Researcher: The target is a Nudix hydrolase domain-containing protein from Streptomyces: MQELTLRVRVAAYVLRRRAGRPVELLVFDHDADLPPGTHVPAGGVAPGESLEEAVLREVAEECGLACVRVVRSVAEERTPHPIRHFPRHTTFFELAVAADADVPDAWDHRVTGAGRDNGMTFHCRFEPLPLAFSLADGQDAWLDRLEG

The starting binder is a nanobody: QVQLQESGGGLVQAGGSLRLSCAASGRTSSIKLMGWYRQAPGKEREFVATILKFGGTNYADSVKGRFTISRDNAKNTVYLQMNSLKPEDTAVYYCAAISRPVVLISSIDESDYDYWGQGTQVTVSS

Structure prediction before any mutation:
């Protein structure tokens, strides 16, 4: 008998708010060896790591962005991995970019950390809300819970 | 107002391992990022690895897969596990920390670091 192990994961709705501008969401694309589409930062929780630590780490590893803080959890969902089908429990967080941070509207980031996508380039950008497109893996499911 | 103290350096044969430690003291809650640099004789100091307060890491290409940076928040200590050491890894290893806001990790250079340790010697014999 094979034991199924639940994967505990986090996902980040990183918001940038600038005076006189729409609220913007951090997204990224990867086009080579991964499923196509636009994503938010997300990934598994490491042993001994809190959910808030994990979501901050994933933003840093996947997008290189360090000037963010956790605002609140927004939603939790349990869905199988879309390709490998193992069970996942994902907590979605709202994060805020520091108000005085001078973050580019778009940039390329070479993914870091120990994961299998280490060394890939992610094309990161801020997109105005509401989005004009869908996110991969149903990641846009909880955008309507964000503060306006 | 932050002091950094390295330890764990020494002499090791090629292929061996060492674990460096960097203990931070003082106003450690202000630290945003810690990292390791190294300087071999006659060379400029070069980046080795960084870790954000919350665990995001970055490595120089020359050490990827051999070195691992990690942290213990309870002890305010950052570690560099160095495996499969080569003679070209011989250097003084410096711990460094940034207390200023960090925007993009890829934009950090040596001049952005606010605090530096005194260094610890690592010597890898062939």
């Amino acid at each position: 008998m094979q034991e199924l192990t639940l994967r505990v994961r986090v996902a980040a709705y990183v918001l940038r708010r600038r005076a006189g501008r729409p609220v913007e969401l951090l997204v990224f694309d990867h086009d080579a060896d991964l499923p196509p589409g636009t994503h938010v930062p997300a990934g598994g929780v490491a042993p001994g790591e809190s959910l808030e630590e994990a979501v901050l780490r994933e933003v840093a590893e996947e997008c290189g962005l360090a000037c963010v803080r956790v605002v609140r959890s927004v939603a939790e969902e349990r869905t199988p991995h879309p390709i490998r089908h193992f069970p996942r429990h994902t907590t979605f967080f709202e994060l805020a970019v520091a108000a005085d941070a001078d973050v580019p509207d778009a940039w390329d980031h070479r993914v870091t950390g120990a994961g299998r996508d280490n060394g890939m380039t992610f094309h990161c950008r801020f997109e105005p809300l509401p989005l004009a497109f869908s996110l991969a893996d149903g990641q846009d499911a909880w955008l309507d819970r964000l503060e306006g | 107002q932050v002091q950094l103290q390295e330890s764990g350096g020494g002499l090791v044969q090629a292929g061996g391992s060492l674990r460096l430690s960097c203990a931070a003291s003082g106003r450690t809650s202000s630290i945003k990022l810690m990292g390791w640099y190294r300087q071999a004789p006659g060379k400029e100091r070069e980046f080795v690895a960084t870790i954000l307060k919350f665990g995001g890491t970055n490595y120089a290409d020359s050490v990827k897969g051999r070195f691992t940076i990690s942290r213990d928040n309870a002890k305010n200590t950052v570690y560099l596990q160095m495996n499969s050491l080569k003679p070209e890894d011989t250097a003084v290893y410096y711990c460094a920390a940034i207390s200023r806001p960090v925007v993009l990790i890829s934009s950090i250079d040596e001049s952005d670091y606010d605090y530096w340790g005194q260094g610890t010697q690592v010597t890898v014999s062939s």

Where do they meet?

Modeller: The nanobody's CDR3 runs along the target loop from Gly64 to Cys67, pairing backbone to backbone, and reaches target Pro104 and Trp107. Its CDR2 touches Leu56 and Ala60 on a target helix, as well as target Ala66 and Thr112. Numbering is sequential along each chain, not by an antibody scheme. All structures and binding effects here are computed, and none has been tested by experiment.

Researcher: Each trial builds on the best design so far, the template. What does V103I do?

Modeller: It ranks about level, so the template stays. Binder Val103, in CDR3, shares a backbone hydrogen bond with target Ala66 and rests against target Cys67 and the target's own Val103. Isoleucine keeps all of this and also reaches target Ala101, to no evident benefit.

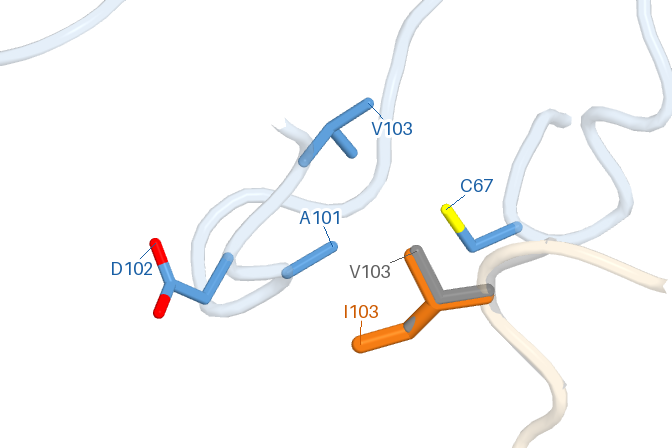
The V103I swap, with the old side chain in gray, the new one in orange, and target Cys67, Ala101, Asp102 and Val103 in blue. These views use one predicted model apiece and draw its polar contacts as dashes; the text goes by what most predictions agree on, which may be fewer bonds.

Researcher: And I105A?

Modeller: It ranks lower. Binder Ile105, also in CDR3, lies against target Ala60 and Gly64 and hydrogen-bonds to the Gly64 backbone. With alanine, the binder's placement becomes uncertain. Alanine could still form that backbone bond, so the missing nonpolar bulk is the likelier cause.

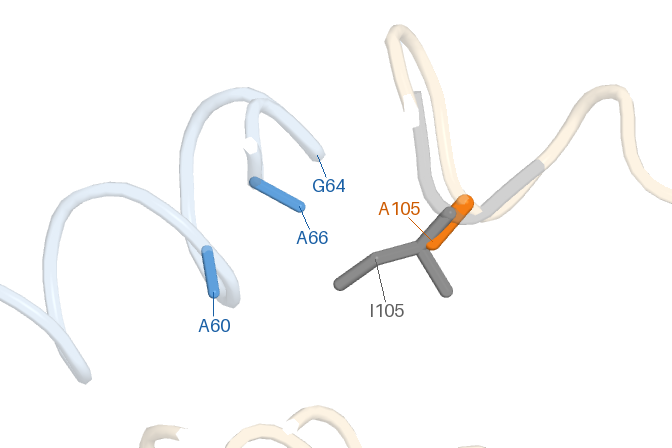
I105A beside target Ala60, Gly64 and Ala66.

Researcher: What about I105L?

Modeller: The prediction is essentially a tie, and isoleucine stays. Leucine is equally large and nonpolar, which may suit the surface at target Ala60 and Gly64. Its pose is unreliable, however, so I cannot say that the contacts survive.

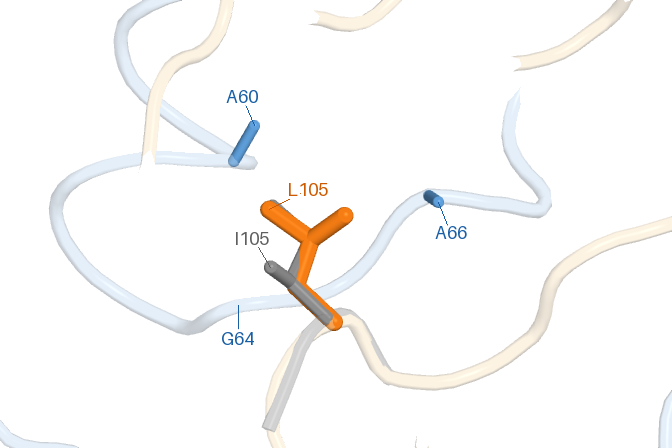
I105L with target Ala60, Gly64 and Ala66.

Researcher: How does L104I fare next door?

Modeller: It comes out behind in the prediction. Binder Leu104 sits in a hydrophobic patch formed by target Leu65, Pro104 and Trp107, while the variant has no dependable pose. Isoleucine branches closer to the backbone, which suggests that shape matters here as well as greasiness.

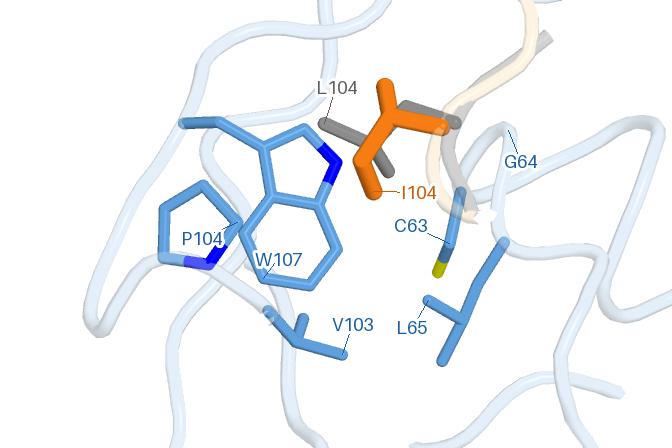
L104I near target Leu65, Pro104 and Trp107.

Researcher: What happens with G56Y+L104E?

Modeller: The pair is predicted to weaken binding. Binder Gly56, in CDR2, only grazes target Arg57, Ala60 and Glu61, and tyrosine might crowd that helix. Glutamate would bring a charge to the hydrophobic patch that binder Leu104 occupies. The variant's placement is unclear, and neither swap can be blamed alone.

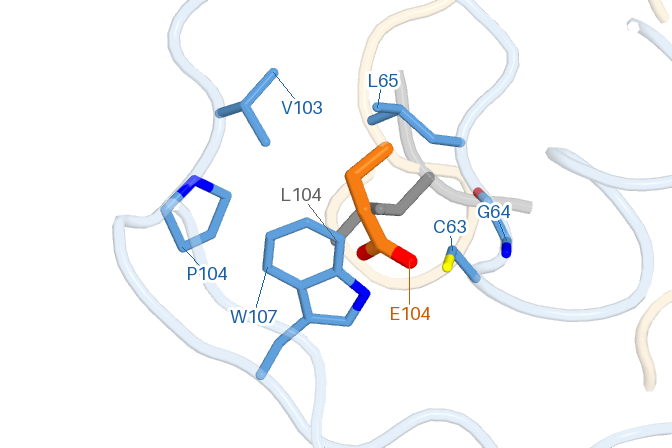
The L104E swap near target Leu65, Pro104 and Trp107.

Researcher: And N58L, in CDR2?

Modeller: The ranking hardly moves, and the swap is not kept. Binder Asn58 rests on target Thr112, whereas leucine only brushes it. That particular contact seems to contribute little.

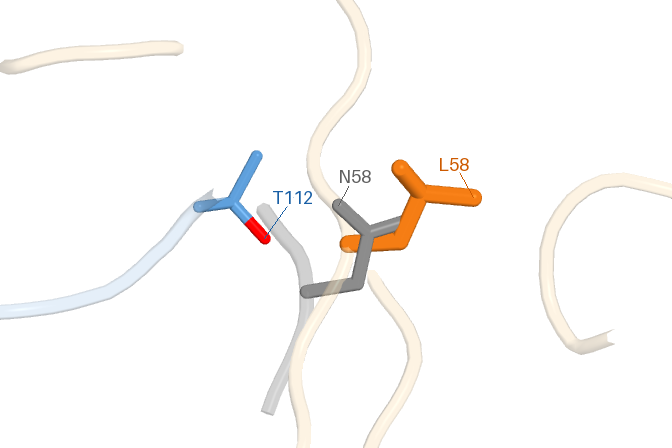
N58L next to target Thr112.

Researcher: What about N58Y+I105F?

Modeller: This variant ranks lower. Aromatic rings replace the side chains touching target Thr112 and target Ala60 and Gly64, and no trustworthy pose emerges. Phenylalanine may be too bulky beside the target loop, but the tyrosine could also be responsible.

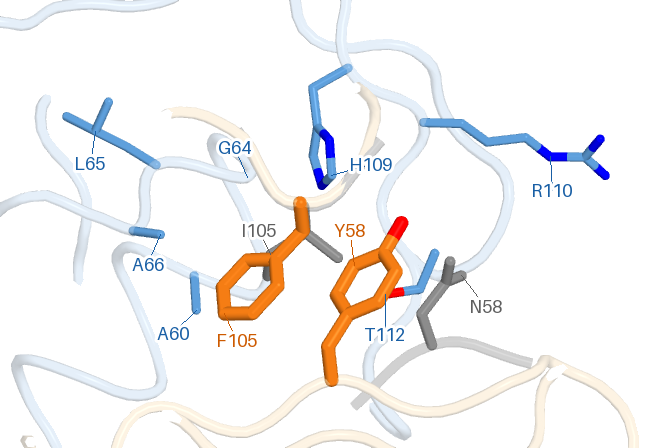
N58Y+I105F with target residues including Ala60, Gly64, Arg110 and Thr112.

Researcher: How does L104Y compare?

Modeller: It is predicted to diminish binding. Leucine's fit against target Leu65, Pro104 and Trp107 gives way to an uncertain placement. Tyrosine's larger ring and polar hydroxyl plausibly match this patch less well.

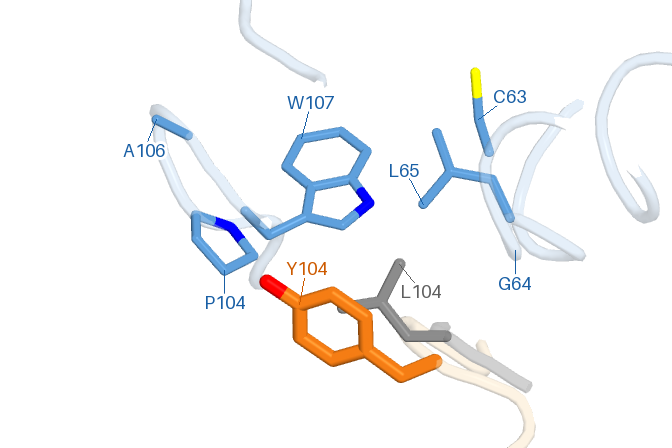
L104Y beside target Leu65, Pro104 and Trp107.

Researcher: What does L33A+S99T do?

Modeller: It ranks far higher and becomes the template. Neither binder position, 33 in CDR1 or 99 in CDR3, touches the target consistently before or after. Binder Val102 even loses its backbone hydrogen bond with target Cys67, so the contacts do not explain the gain. The swaps might change how the binder's loops settle, and their separate contributions are unknown.

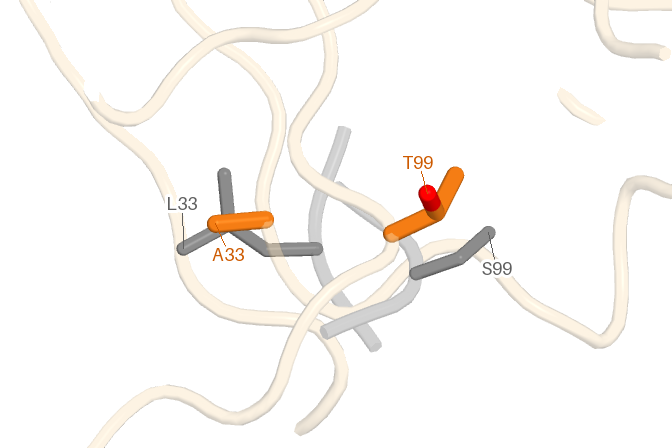
L33A+S99T, with no target residue close enough to be drawn.

Researcher: And V102T on that template?

Modeller: It comes out far behind in the prediction. At this CDR3 position, valine and threonine both lean on target Ala66, but elsewhere binder Tyr59 loses its contact with target Thr112. Threonine trades a methyl for a hydroxyl at similar size, so this spot against alanine probably prefers a nonpolar partner.

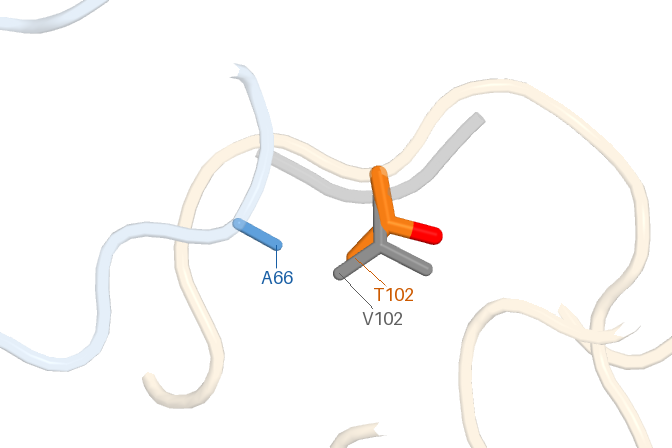
V102T next to target Ala66.

Researcher: What about V103D+I105T?

Modeller: Together they are predicted to weaken binding greatly. In the template, these binder residues pair with the backbone of target Ala66 and Gly64, and the valine also covers target Cys67 and Val103. The variant cannot be placed reliably. Charged and polar groups probably pay to shed water here, though the trial does not separate their effects.

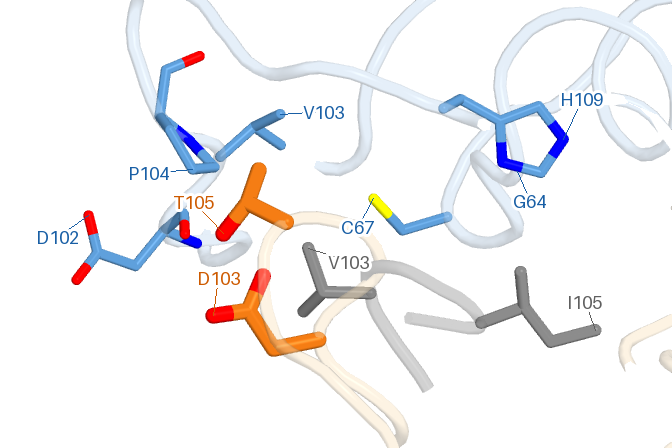
V103D+I105T laid onto the earlier design's pose, near target Gly64, Cys67, Asp102 and Val103.

Researcher: How does G55V do?

Modeller: It ranks far lower. Binder Gly55, in CDR2, skims target Arg57, Ala60 and Glu61, and valine leaves the pose unresolved. There may be no room for a side chain against the helix, or the loop may need a backbone bend that glycine adopts more easily.

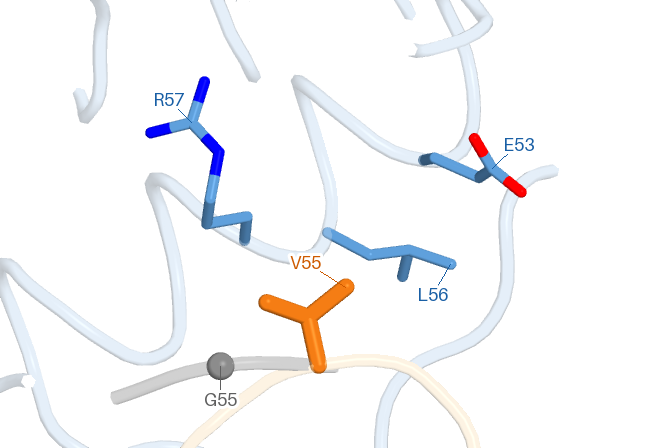
G55V with target Glu53, Leu56 and Arg57.

Researcher: And I105N?

Modeller: That swap is predicted to diminish binding sharply. The template's isoleucine hugs target Gly64 and bonds to its backbone, while the variant has no clear placement. Asparagine is close to leucine in size but polar, so their contrasting results point to a need for hydrophobicity.

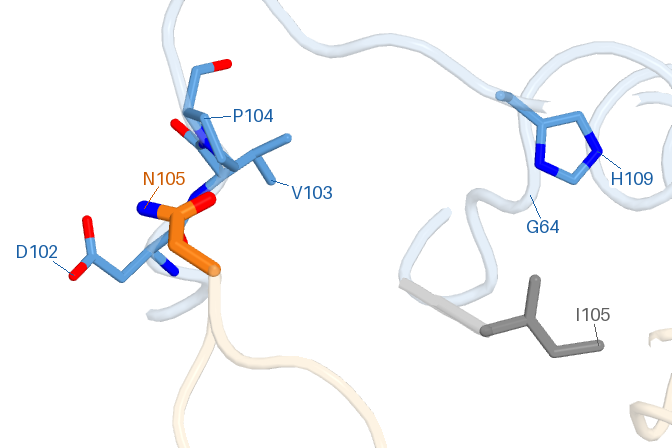
I105N laid onto the earlier design's pose, near target Gly64, Pro104 and His109.

Researcher: What happens with P101Q+L104F?

Modeller: The pair comes out behind in the prediction. Binder Pro101, in CDR3, has no lasting target contact, whereas glutamine hydrogen-bonds to target Asp100 and touches target Ala101. Phenylalanine keeps leucine's partners and adds target Gly64. In CDR2, however, binder Leu52 loses target Ala60, and binder Thr57 and Tyr59 lose their hydrogen bond and packing with target Thr112. The local gains may come at the expense of CDR2's fit.

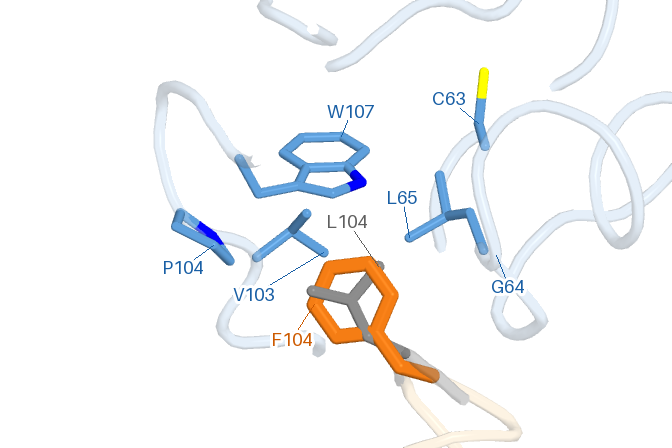
The L104F swap among target Gly64, Leu65, Pro104 and Trp107.

Researcher: What about F54R?

Modeller: It is predicted to strengthen binding and joins the template. Binder Phe54, in CDR2, lies against target Leu56. Arginine preserves that contact and adds hydrogen bonds to the backbone of target Ala66 and Val68. Its long stem can pack while its tip donates to backbone carbonyls, which plausibly explains the gain.

Other contacts shift too. Binder Lys64, Val103 and Leu104 pick up target Arg110, Ala101 and Gly64, respectively. Binder Leu52 leaves target Ala60, and binder Thr57 loses a backbone hydrogen bond to target Thr112.

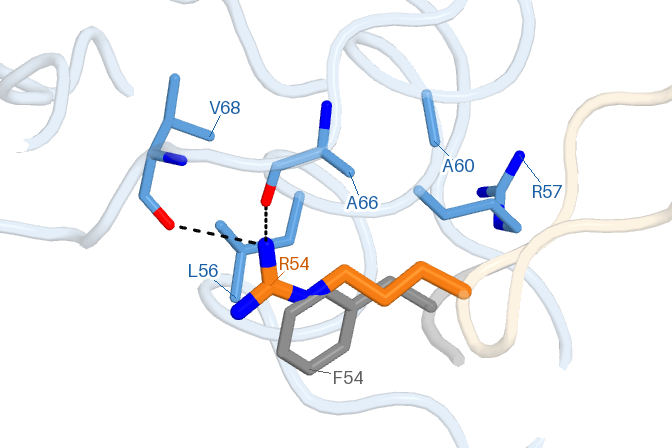
F54R with target Leu56, Arg57, Ala60, Ala66 and Val68.

Researcher: And D109R?

Modeller: It comes out ahead in the prediction and is carried forward. Neither aspartate nor arginine at this CDR3 position holds a steady contact with the target, so the contacts offer no explanation. The charge reversal might act through loop shape or longer-range electrostatics.

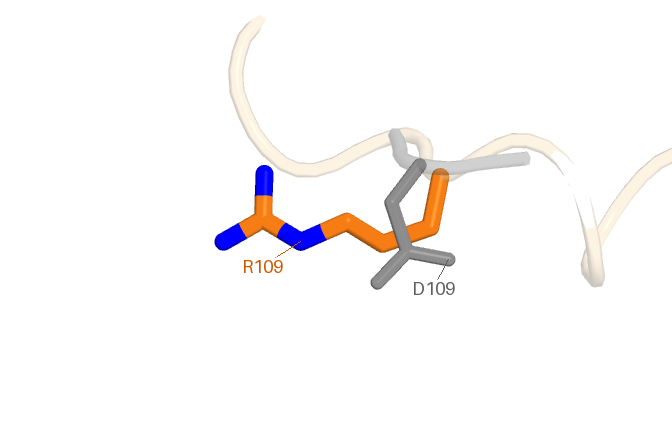
D109R, with no target residue near enough to be drawn.

Researcher: How does R54F+L104F fare?

Modeller: It ranks far lower. Binder Phe54 touches target Glu53 and Leu56 but lacks arginine's bonds to target Ala66 and Val68, while binder Phe104 keeps leucine's partners. Binder Val102 regains its backbone bond with target Cys67, yet binder Leu52 loses target Gly64, and binder Thr57 and Tyr59 lose their hold on target Thr112. That hold slips in both trials containing L104F, so removing the arginine may not be the whole cause.

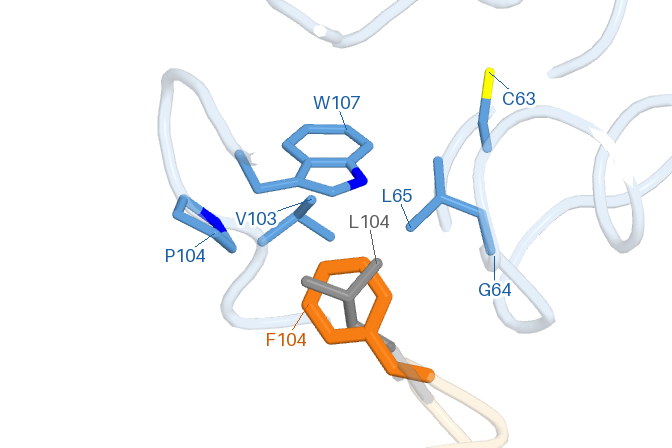
The L104F swap beside target Gly64, Leu65, Pro104 and Trp107.

Researcher: What does I105H do?

Modeller: It is predicted to weaken binding severely. Isoleucine's packing and backbone bond at target Gly64 give way to a doubtful pose. A polar ring seems a poor substitute, consistent with a preference for a mid-sized aliphatic side chain.

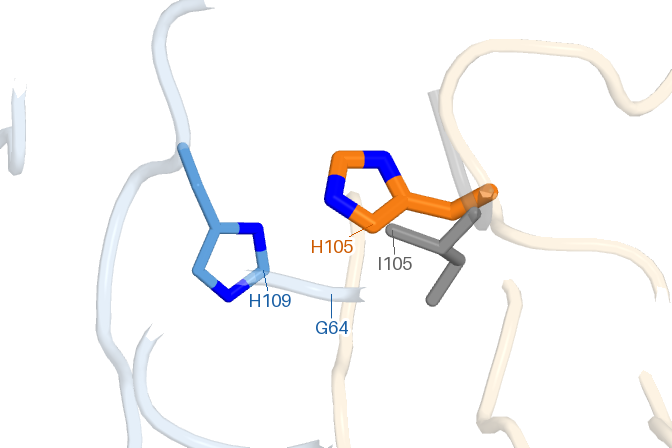
I105H laid onto the earlier design's pose, with target Gly64 and His109.

Researcher: Which design is best overall?

Modeller: The one carrying L33A+F54R+S99T+D109R, which ranks far higher than the start and has a confidently predicted interface: QVQLQESGGGLVQAGGSLRLSCAASGRTSSIKAMGWYRQAPGKEREFVATILKRGGTNYADSVKGRFTISRDNAKNTVYLQMNSLKPEDTAVYYCAAITRPVVLISSIRESDYDYWGQGTQVTVSS

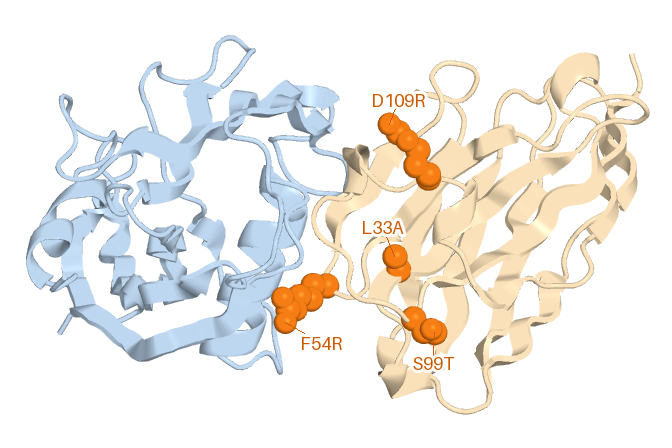
The whole final complex, with the target in pale blue, the binder in pale orange, and side chains that differ from the start as orange spheres.

Researcher: So what does this target want from a binder?

Modeller: The predictions favor a nonpolar CDR3 stretch whose backbone pairs with target Gly64 and Ala66. On the binder, that means valine at 102, valine or isoleucine at 103, and leucine at 104 against target Leu65, Pro104 and Trp107. Binder position 105 suits isoleucine, with leucine comparable but less certainly placed.

In CDR2, they favor Arg54 bonding to the target backbone and glycine at 55, with Leu52 against the target loop and binder Thr57 and Tyr59 meeting target Thr112. Away from the contacts, they favor binder Ala33 and Thr99 as a pair, along with Arg109.

They argue against polar side chains at binder positions 102 and 105, shrinking 105, reshaping Leu104 and putting valine at 55. They also caution against extra contacts in one loop that cost the other loop its fit.